# Fitting a minibinder to a sensor histidine kinase

How does a small protein grip a mostly helical surface where nonpolar side chains lie among polar and charged ones? Covering the nonpolar groups releases water, but covering a charge is costly unless it finds a partner. That is the problem posed by this sensor histidine kinase from Micromonospora, whose sequence here may represent a single domain.

Target sequence: YAPAPGLDELPVLARQAAIGGVDVRLDVRREEPAGAVPEAVGLTVYRIVQEAVTNVVKHAAPAACRATVTVTPREVRVEVTDDGRRPVLPGGEGHGLIGMRERVTSHGGEFHAGPRSGGGYAVTASVPYRVAA

Starting 92-residue minibinder: EKKMTRKLKKEILKRLEKMVEAQVEKFKDDPEAIKSIIAFYLEAKLYIQESKNIKEAKQVIEDAHEEFGPEGGKFFEPQVEFLLKEIDELEQ

Predicted complex (target, then binder):
């Protein structure tokens, strides 16, 4: 009965992260004339945001986090940044982010994750889609 | 092999959420416990959505519990065992 995970589920994720000490500012935008995003792409975008936010809860809470999702005519862009006080760096991505990179690149997209120069961490992705004719 | 329907995934996630809500209320004055509880929930939720059958969904819950339920995980163990039993019953 409830809809499949996708872009319309992101506000629920933000509420759940807030319980874990992460204030997520969510901004979902559509550029005209964006078509219908295929379910597989919407799910991939949701998983990217969910994994990035989960990492903020795990490693940076309490923190503020901004998640911006932009639907364009040809792709969905995702940016998740946090101001976490954990400076870290393992020098690599965790297992979940590695899986997300593989998912994004299987769609022909681009994926980047790493520390921000001013502190905190950033995950960005572009997931292309093609609307069937 | 037996597929995990969208309806079944939703029911599993609903029961997971109920258990998590109860634990959040129980430990509401312990921020480190709350952090672990939410991290467990978000991790399990993510990978249950990718699960192809009940066995995988149960394994996801067990793995998330081991990763994110350290000292606080001792308080989860009966709740996780109960959740896994409920999930078995959903299949039949």
């Amino acid at each position: 009965y409830a809809p499949a995970p996708g872009l319309d589920e992101l506000p629920v994720l933000a509420r759940q992260a807030a319980i874990g000490g992460v204030d997520v500012r969510l901004d979902v935008r559509r550029e005209e004339p964006a078509g219908a995003v295929p379910e597989a792409v919407g799910l991939t975008v949701y998983r990217i945001v969910q994994e990035a936010v989960t990492n903020v809860v795990k490693h940076a809470a309490p923190a503020a986090c901004r998640a911006t999702v932009t639907v364009t005519p040809r792709e969905v862009r995702v940016e998740v940044t946090d101001d976490g006080r954990r400076p870290v760096l393992p020098g690599g991505e965790g297992h979940g982010l590695i899986g997300m990179r593989e998912r994004v690149t299987s769609h022909g997209g681009e994926f980047h994750a790493g520390p921000r120069s001013g502190g905190g961490y950033a995950v960005t992705a572009s997931v292309p889609y093609r609307v069937a004719a | 092999e037996k597929k995990m329907t969208r309806k079944l995934k939703k029911e599993i996630l609903k029961r997971l959420e109920k258990m998590v809500e109860a634990q959040v209320e129980k430990f509401k004055d312990d921020p480190e416990a709350i952090k672990s509880i939410i991290a467990f929930y978000l991790e399990a939720k993510l990978y249950i959505q990718e699960s192809k059958n009940i066995k995988e969904a149960k394994q996801v819950i067990e793995d998330a519990h081991e990763e994110f339920g350290p000292e606080g995980g001792k308080f989860f163990e009966p709740q996780v065992e109960f959740l896994l039993k409920e999930i078995d019953e959903l299949e039949q």

The structures are models, and every verdict on binding is a prediction from a modelled interface score, not a measurement. Each candidate is made from the working design, the best so far, and compared with it. All substitutions are in the binder.

## 1. A39H and K45I

What happens when helix 2 takes on A39H and K45I?

Result: Predicted affinity decreases sharply, and the pair is dropped. Binder Ala39 originally rests against target Lys58, while binder Lys45 hydrogen-bonds to target Gln16. Histidine may crowd the first spot, and isoleucine's side chain cannot make the hydrogen bond. The candidate has no reliable binding pose, so neither explanation can be checked.

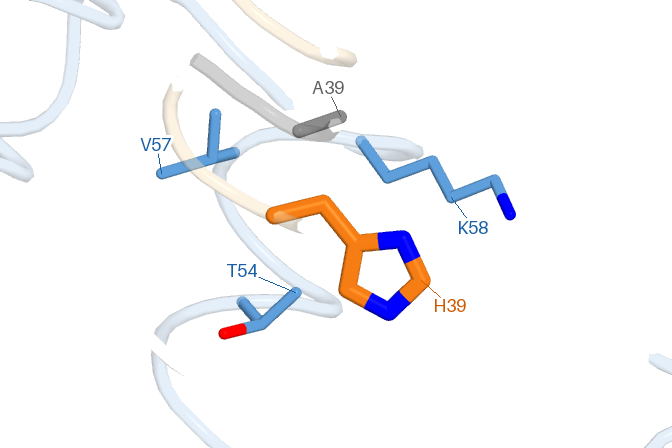
A39H near target Thr54, Val57 and Lys58, with the old side chain gray, the new one orange and target residues blue. These views use one predicted model apiece and draw its polar contacts as dashes; the text goes by what most predictions agree on, which may be fewer bonds.

## 2. A39D and F68Y

How does A39D in helix 2 fare with F68Y in helix 3?

Result: This candidate is far inferior by the score and is set aside. Both original residues lean on target Lys58. An aspartate might seem a natural partner for lysine, but no dependable complex forms in the model. Perhaps these positions meet the lysine's hydrocarbon stem, where added polar groups would lose water without compensation.

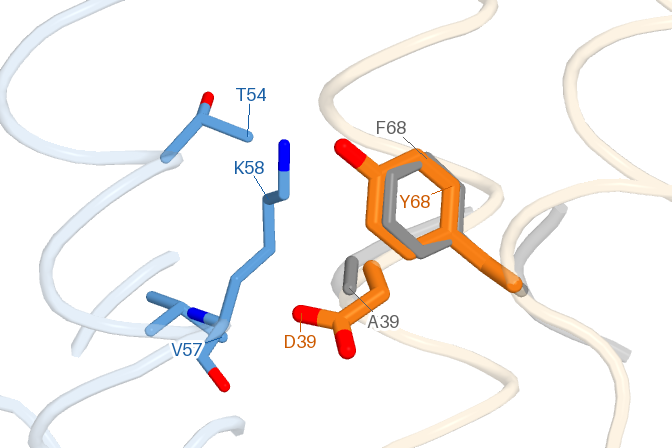
A39D and F68Y laid onto the earlier design's pose, beside target Thr54, Val57 and Lys58.

## 3. A39V and Y47K

What do A39V and Y47K, both in helix 2, do?

Result: Computed binding goes up, and this becomes the working design. Binder Val39 keeps alanine's contact with target Lys58 and adds Val57, plausibly filling a small nonpolar space. Binder Tyr47 only grazed target Glu51 and Gly96, and its replacement makes no lasting contact. Elsewhere, binder Lys45 loses its hydrogen bond to target Gln16, and binder Glu50 stops packing against target Arg47. Valine offers the clearer explanation, but it is not tested alone.

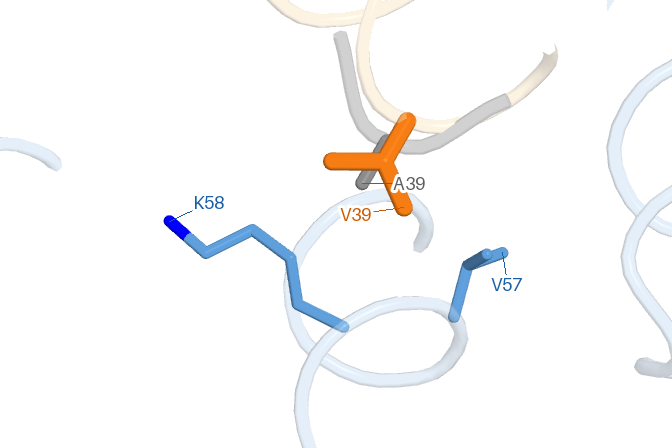
A39V beside target Val57 and Lys58.

## 4. R6H and I38S

What follows from R6H in helix 1 and I38S in helix 2?

Result: The pair is predicted to be very harmful and is not kept. Binder Arg6 only brushes target Glu39, whereas binder Ile38 lies against target Ile19 and Gly20. The candidate's placement is uncertain, but a serine hydroxyl seems a poor match for that nonpolar patch.

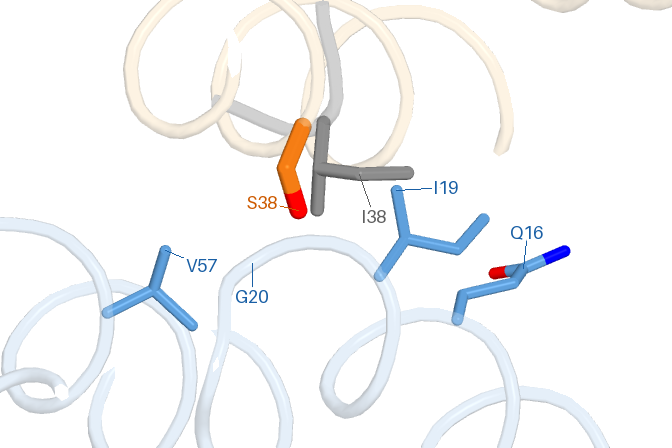
I38S with target Gln16, Ile19, Gly20 and Val57.

## 5. E43I and E50R

What if two glutamates in helix 2 change, through E43I and E50R?

Result: Predicted affinity decreases, so both glutamates stay. Binder Ile43 still touches target Thr54 but lacks the glutamate's salt bridge to Lys58. Binder Arg50 gives up the salt bridge to target Arg103 and, while packing against Arg47, brings positive charge close to both arginines. New contact between binder Lys35 and target Lys58 apparently cannot offset the poorer charge matching.

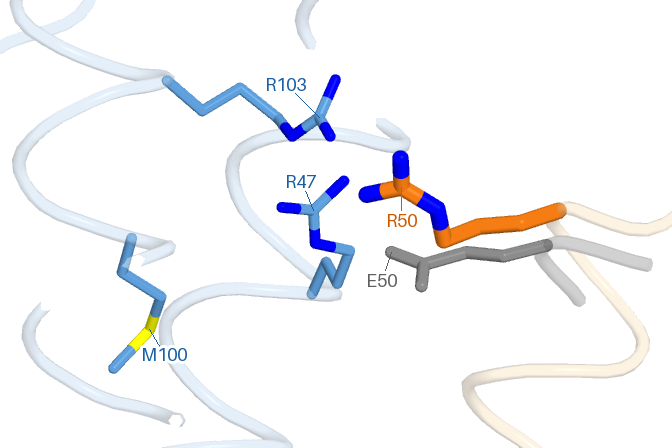
E50R near target Arg47, Met100 and Arg103.

## 6. E17Q and L42F

How does the binder respond to E17Q in helix 1 and L42F in helix 2?

Result: Computed binding is about the same, and the working design stands. Binder residue 17 skims target Gln16 in either form. Binder Leu42 rests on target Thr54, and the larger phenylalanine also reaches Leu13, Gln16 and Ala17. There seems to be room for a ring, although the wider contact brings no evident gain.

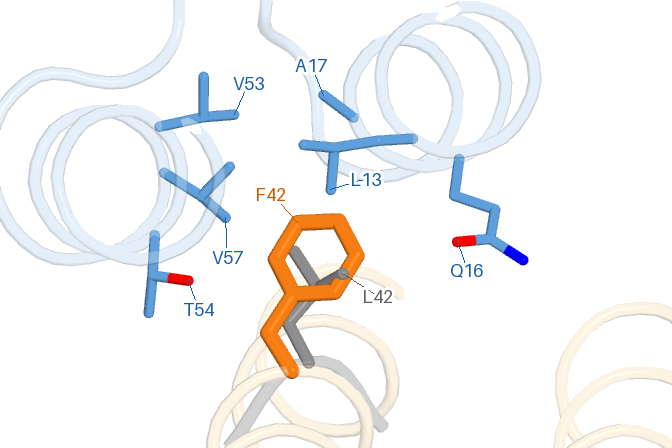
L42F among target Leu13, Gln16, Ala17, Val53, Thr54 and Val57.

## 7. I38W and L46V

What comes of resizing two helix 2 side chains with I38W and L46V?

Result: Computed binding goes down steeply, and the candidate is discarded. No convincing arrangement with the target emerges. Tryptophan may be too bulky where binder Ile38 meets target Ile19 and Gly20. Valine, shorter and less suited to helices, may fail to reproduce binder Leu46's contacts with target Arg47, Gln50 and Glu51.

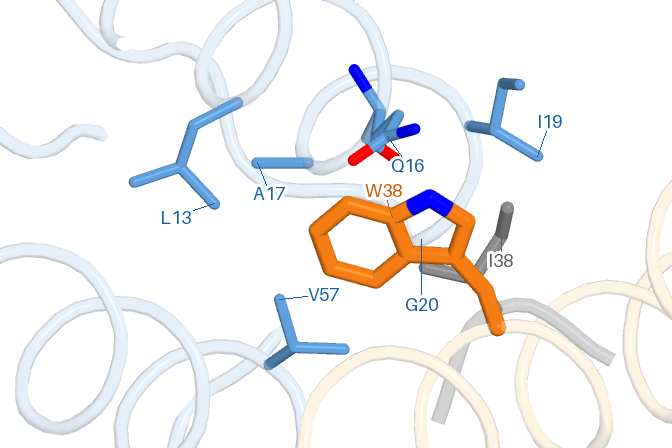
I38W with target Leu13, Gln16, Ala17, Ile19, Gly20 and Val57.

## 8. E17F, V39N and L46Q

What is the effect of E17F in helix 1 with V39N and L46Q in helix 2?

Result: By the score, the trio is much inferior and goes no further. Binder Glu17 is marginal to the interface, but Val39 covers target Val57 and Lys58, and binder Leu46 lies across target Arg47, Gln50 and Glu51. Amides at both positions may weaken that packing, though the model cannot place this candidate well enough to tell.

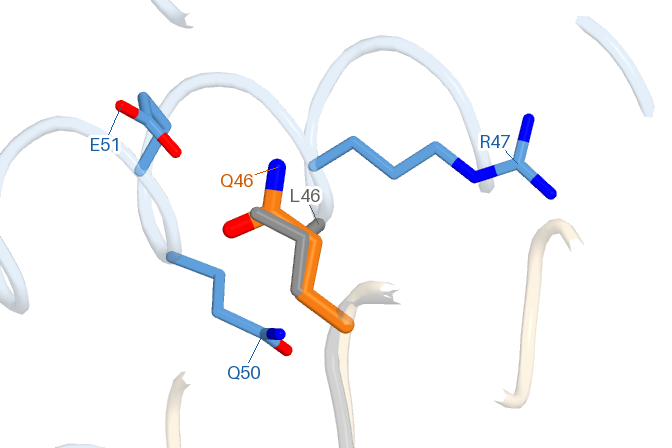
L46Q laid onto the earlier design's pose, near target Arg47, Gln50 and Glu51.

## 9. V39R, E43H and E50M

How does helix 2 fare with V39R, E43H and E50M?

Result: Predicted affinity decreases greatly, and none is retained. The substitutions remove the binder acids that pair with target Lys58 and Arg103, and replace the valine beside Lys58 with a long positive side chain. Lost attraction and added repulsion are plausible causes, but there is no trustworthy pose to confirm them.

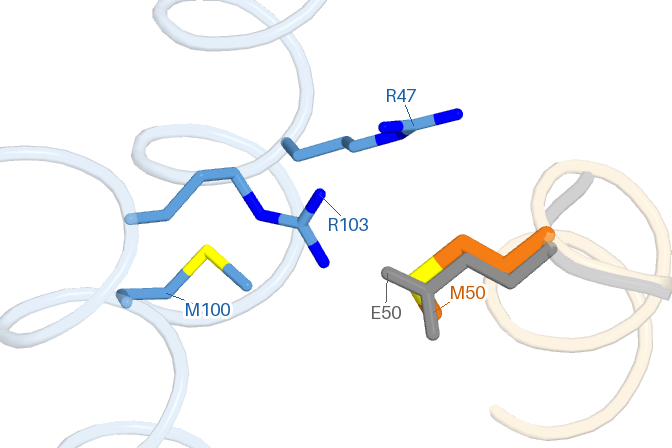
E50M laid onto the earlier design's pose, near target Arg47, Met100 and Arg103.

## 10. E17N and K45I

What happens when E17N in helix 1 accompanies K45I in helix 2?

Result: The combination is predicted to be harmful and is left behind. Binder residue 17 still just reaches target Gln16. Binder Lys45 lightly touches target Val12, Gln16, Tyr46 and Gln50, while isoleucine keeps only the last two. Binder Tyr41 also loses its hydrogen bond to Gln16, so poorer engagement of that glutamine may explain the decline.

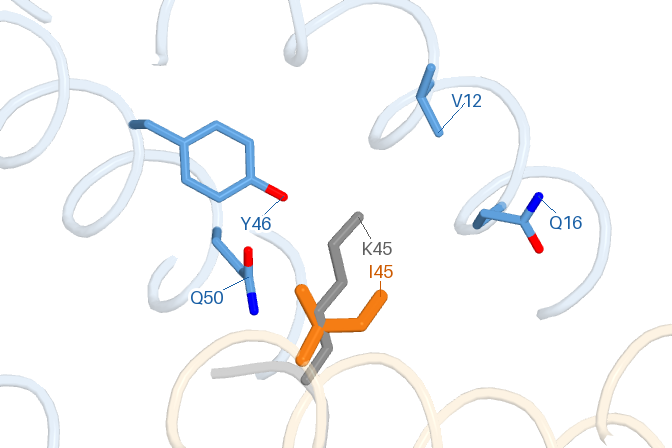
K45I near target Val12, Gln16, Tyr46 and Gln50.

## 11. R6N and I38Q

What do two amides, R6N in helix 1 and I38Q in helix 2, bring?

Result: Computed binding goes down a long way, and the working design is unchanged. The model finds no credible fit. Binder Arg6 has only a faint contact with target Glu39 to lose, so suspicion falls on position 38. As with serine, a polar group would face target Ile19 and Gly20, although both candidates also replace Arg6.

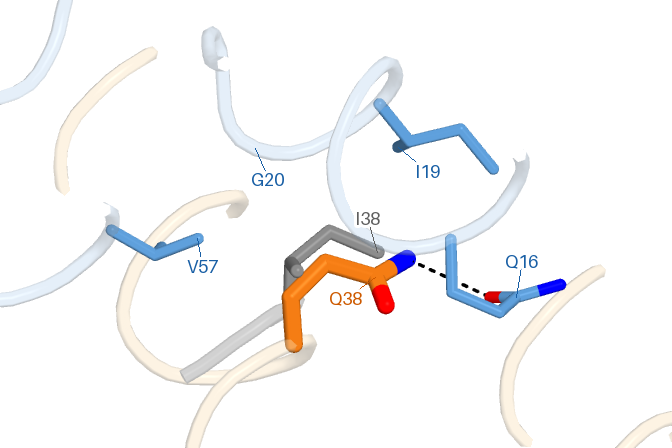
I38Q with target Gln16, Ile19, Gly20 and Val57.

## 12. R6K and V39T

What about R6K in helix 1 together with V39T in helix 2?

Result: The pair is predicted to be harmless but no improvement, and is not adopted. Binder Lys6 turns a glancing contact with target Glu39 into a salt bridge. Binder Thr39, shaped like valine but more polar, keeps target Lys58 and loses Val57. The effects may cancel, or both may be small.

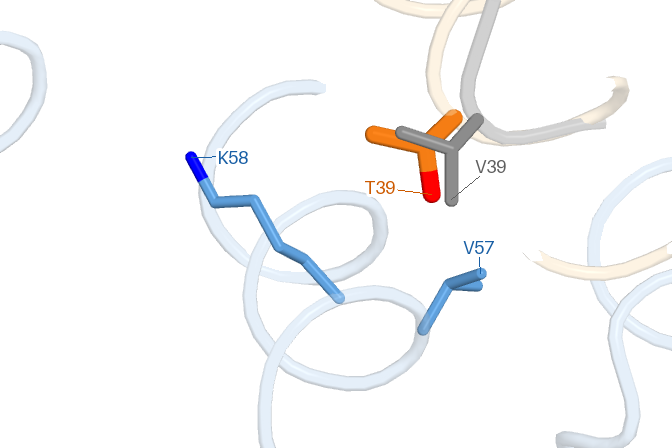
V39T beside target Val57 and Lys58.

## 13. Y41E, L42R and K45G

What results from Y41E, L42R and K45G in the middle of helix 2?

Result: This candidate is far inferior by the score and is abandoned. Binder Tyr41 had packed against and hydrogen-bonded to target Gln16, binder Leu42 had covered target Thr54, and binder Lys45 had made only light contacts. No settled pose remains. Two charges in place of packing residues could be responsible, as could glycine's tendency to loosen a helix.

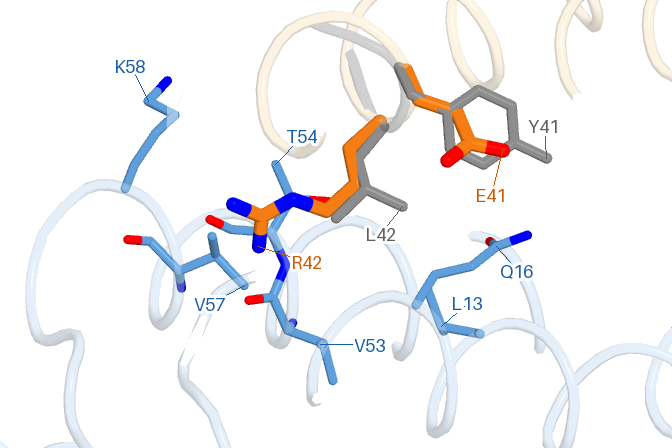
L42R and Y41E laid onto the earlier design's pose, with target Leu13, Gln16, Val53, Thr54, Val57 and Lys58.

## 14. K35R, Y41L and A64L

How do K35R and Y41L in helix 2 combine with A64L in helix 3?

Result: Predicted affinity increases, and all three enter the working design. Binder Lys35 only skirted target Gly20, Val57, Lys58 and Ala61, whereas arginine hydrogen-bonds to the backbone of Lys58. Binder Leu41 keeps tyrosine's packing on target Gln16 without its hydrogen bond, and binder Lys45 regains one to that glutamine. Position 64 has no persistent target contact before or after. Arginine's reach may help, but the credit cannot be divided.

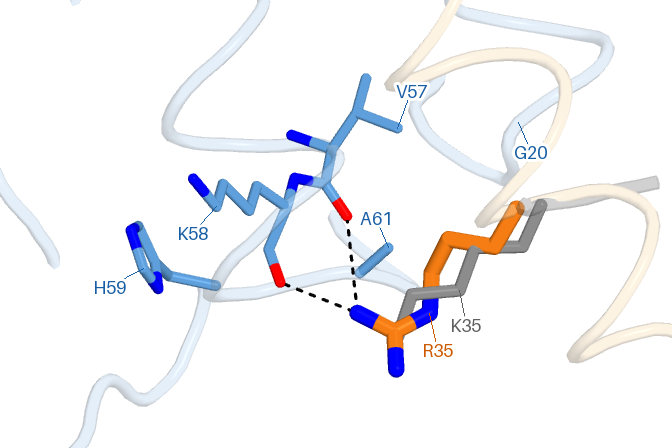
K35R near target Gly20, Val57, Lys58, His59 and Ala61.

## 15. I34L and S36I

What changes with I34L and S36I, early in helix 2?

Result: The candidate is superior by the score and becomes the working design. Binder Leu34 sits against target Ile19 as isoleucine did, and position 36 makes no stable target contact in either form. Binder Ile38 gains contact with target Gln16, while binder Glu17 loses a hydrogen bond to it. These contacts do not clearly explain the gain.

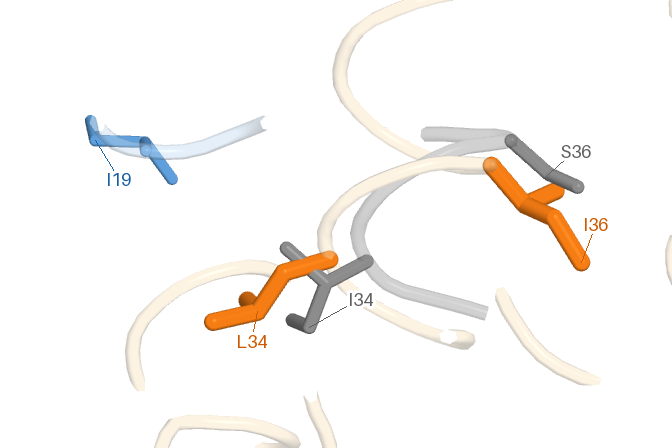
I34L and S36I with target Ile19.

## 16. R6V and K45Y

Where do R6V in helix 1 and K45Y in helix 2 lead?

Result: Computed binding goes down, and neither is kept. In the working design, binder Arg6 forms a salt bridge with target Glu39 and binder Lys45 hydrogen-bonds to target Gln16. Valine loses touch with the target, and tyrosine merely grazes Gln50. Binder Leu46 also slips off target Thr54. Losing two polar links together is the likely cost.

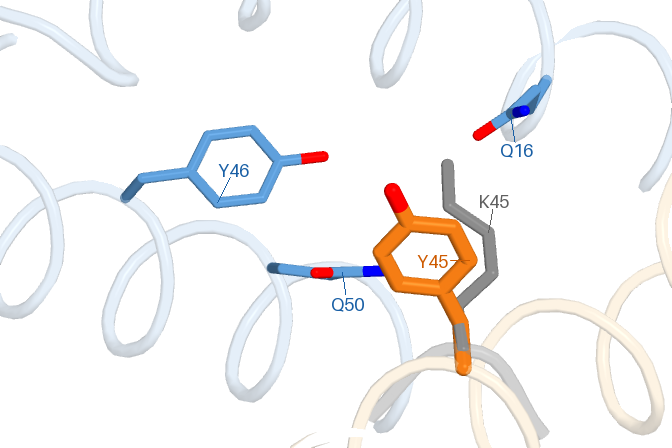
K45Y near target Gln16, Tyr46 and Gln50.

## 17. L46R and F75A

What is the outcome of L46R in helix 2 and F75A in helix 4?

Result: Predicted affinity holds about level, so the working design remains. Binder Leu46 packs against target Gln50, Glu51 and Thr54. Arginine keeps Gln50, loses Thr54 and forms a salt bridge with Glu51, apparently an even trade. Position 75 has no regular target contact either way. Elsewhere, binder Gln49 meets target Pro5, and binder Arg6 loses its salt bridge.

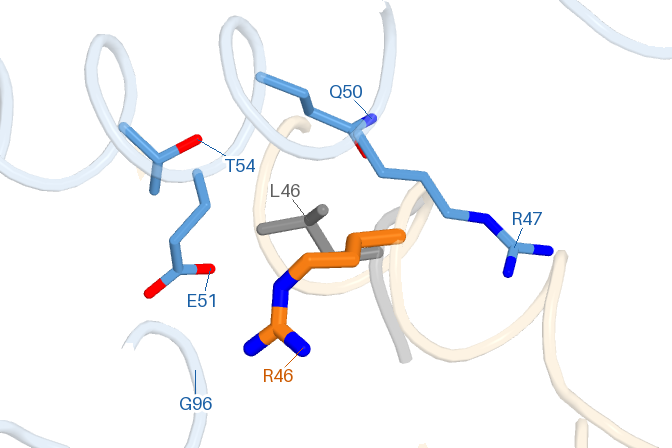
L46R among target Arg47, Gln50, Glu51, Thr54 and Gly96.

## 18. I38A, K45Q and L46R

How does helix 2 respond to I38A, K45Q and L46R?

Result: Computed binding hardly moves, and the candidate is not carried forward. Binder Ala38 retains target Ile19 but gives up Gln16 and Gly20. Binder Gln45 preserves the hydrogen bond to target Gln16, and binder Arg46 again packs on target Gln50 and pairs with Glu51. Binder Leu42 spreads to target Gln16 and Val57, perhaps compensating for the smaller alanine, while binder Arg6 gains contact with target Ala2.

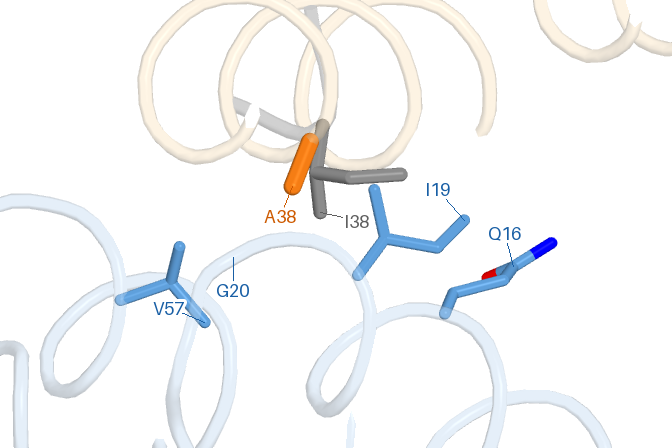
I38A with target Gln16, Ile19, Gly20 and Val57.

## The final design

The best design is candidate 15, which carries I34L, K35R, S36I, A39V, Y41L, Y47K and A64L. It is far superior to the starting design by the score, and its interface is predicted with confidence.

Final sequence: EKKMTRKLKKEILKRLEKMVEAQVEKFKDDPEALRIIIVFLLEAKLKIQESKNIKEAKQVIEDLHEEFGPEGGKFFEPQVEFLLKEIDELEQ

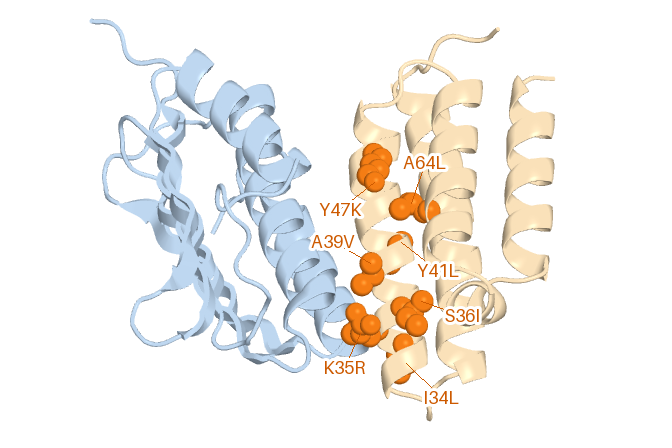
The whole final complex, with the target pale blue, the binder pale orange and side chains that differ from the start as orange spheres.

## What does this target want from a binder?

The predictions favor an interface carried by binder helix 2, with nonpolar packing supported by matched charges. Because substitutions came in groups, the preferences at single positions are inferences.

Binder Val24, Leu34 and Ile38 cover target Ile19. Position 38 appears to want a nonpolar side chain of modest size, with alanine tolerated alongside other changes. Binder position 39, against target Val57 and Lys58, suits compact residues such as valine or threonine. Binder Leu41 packs on target Gln16, and position 42 accepts leucine or phenylalanine over target Thr54. Position 46 takes leucine, or an arginine that pairs with target Glu51.

Among polar contacts, the models favor binder Glu43 facing target Lys58, and binder Glu50 facing target Arg47 and Arg103. Binder Arg35 bonds to the Lys58 backbone and rests on target Ala61. Lysine or glutamine at binder position 45 can hydrogen-bond to target Gln16. A positive residue at position 6 can pair with target Glu39, though that link looks dispensable.

The predictions discourage polar or very bulky residues at binder position 38, and histidine, aspartate, asparagine or arginine at 39. They also weigh against charging 41 and 42 together, placing isoleucine, tyrosine or glycine at 45, and removing the pair of acids at 43 and 50, especially if a positive charge then faces the target's arginines.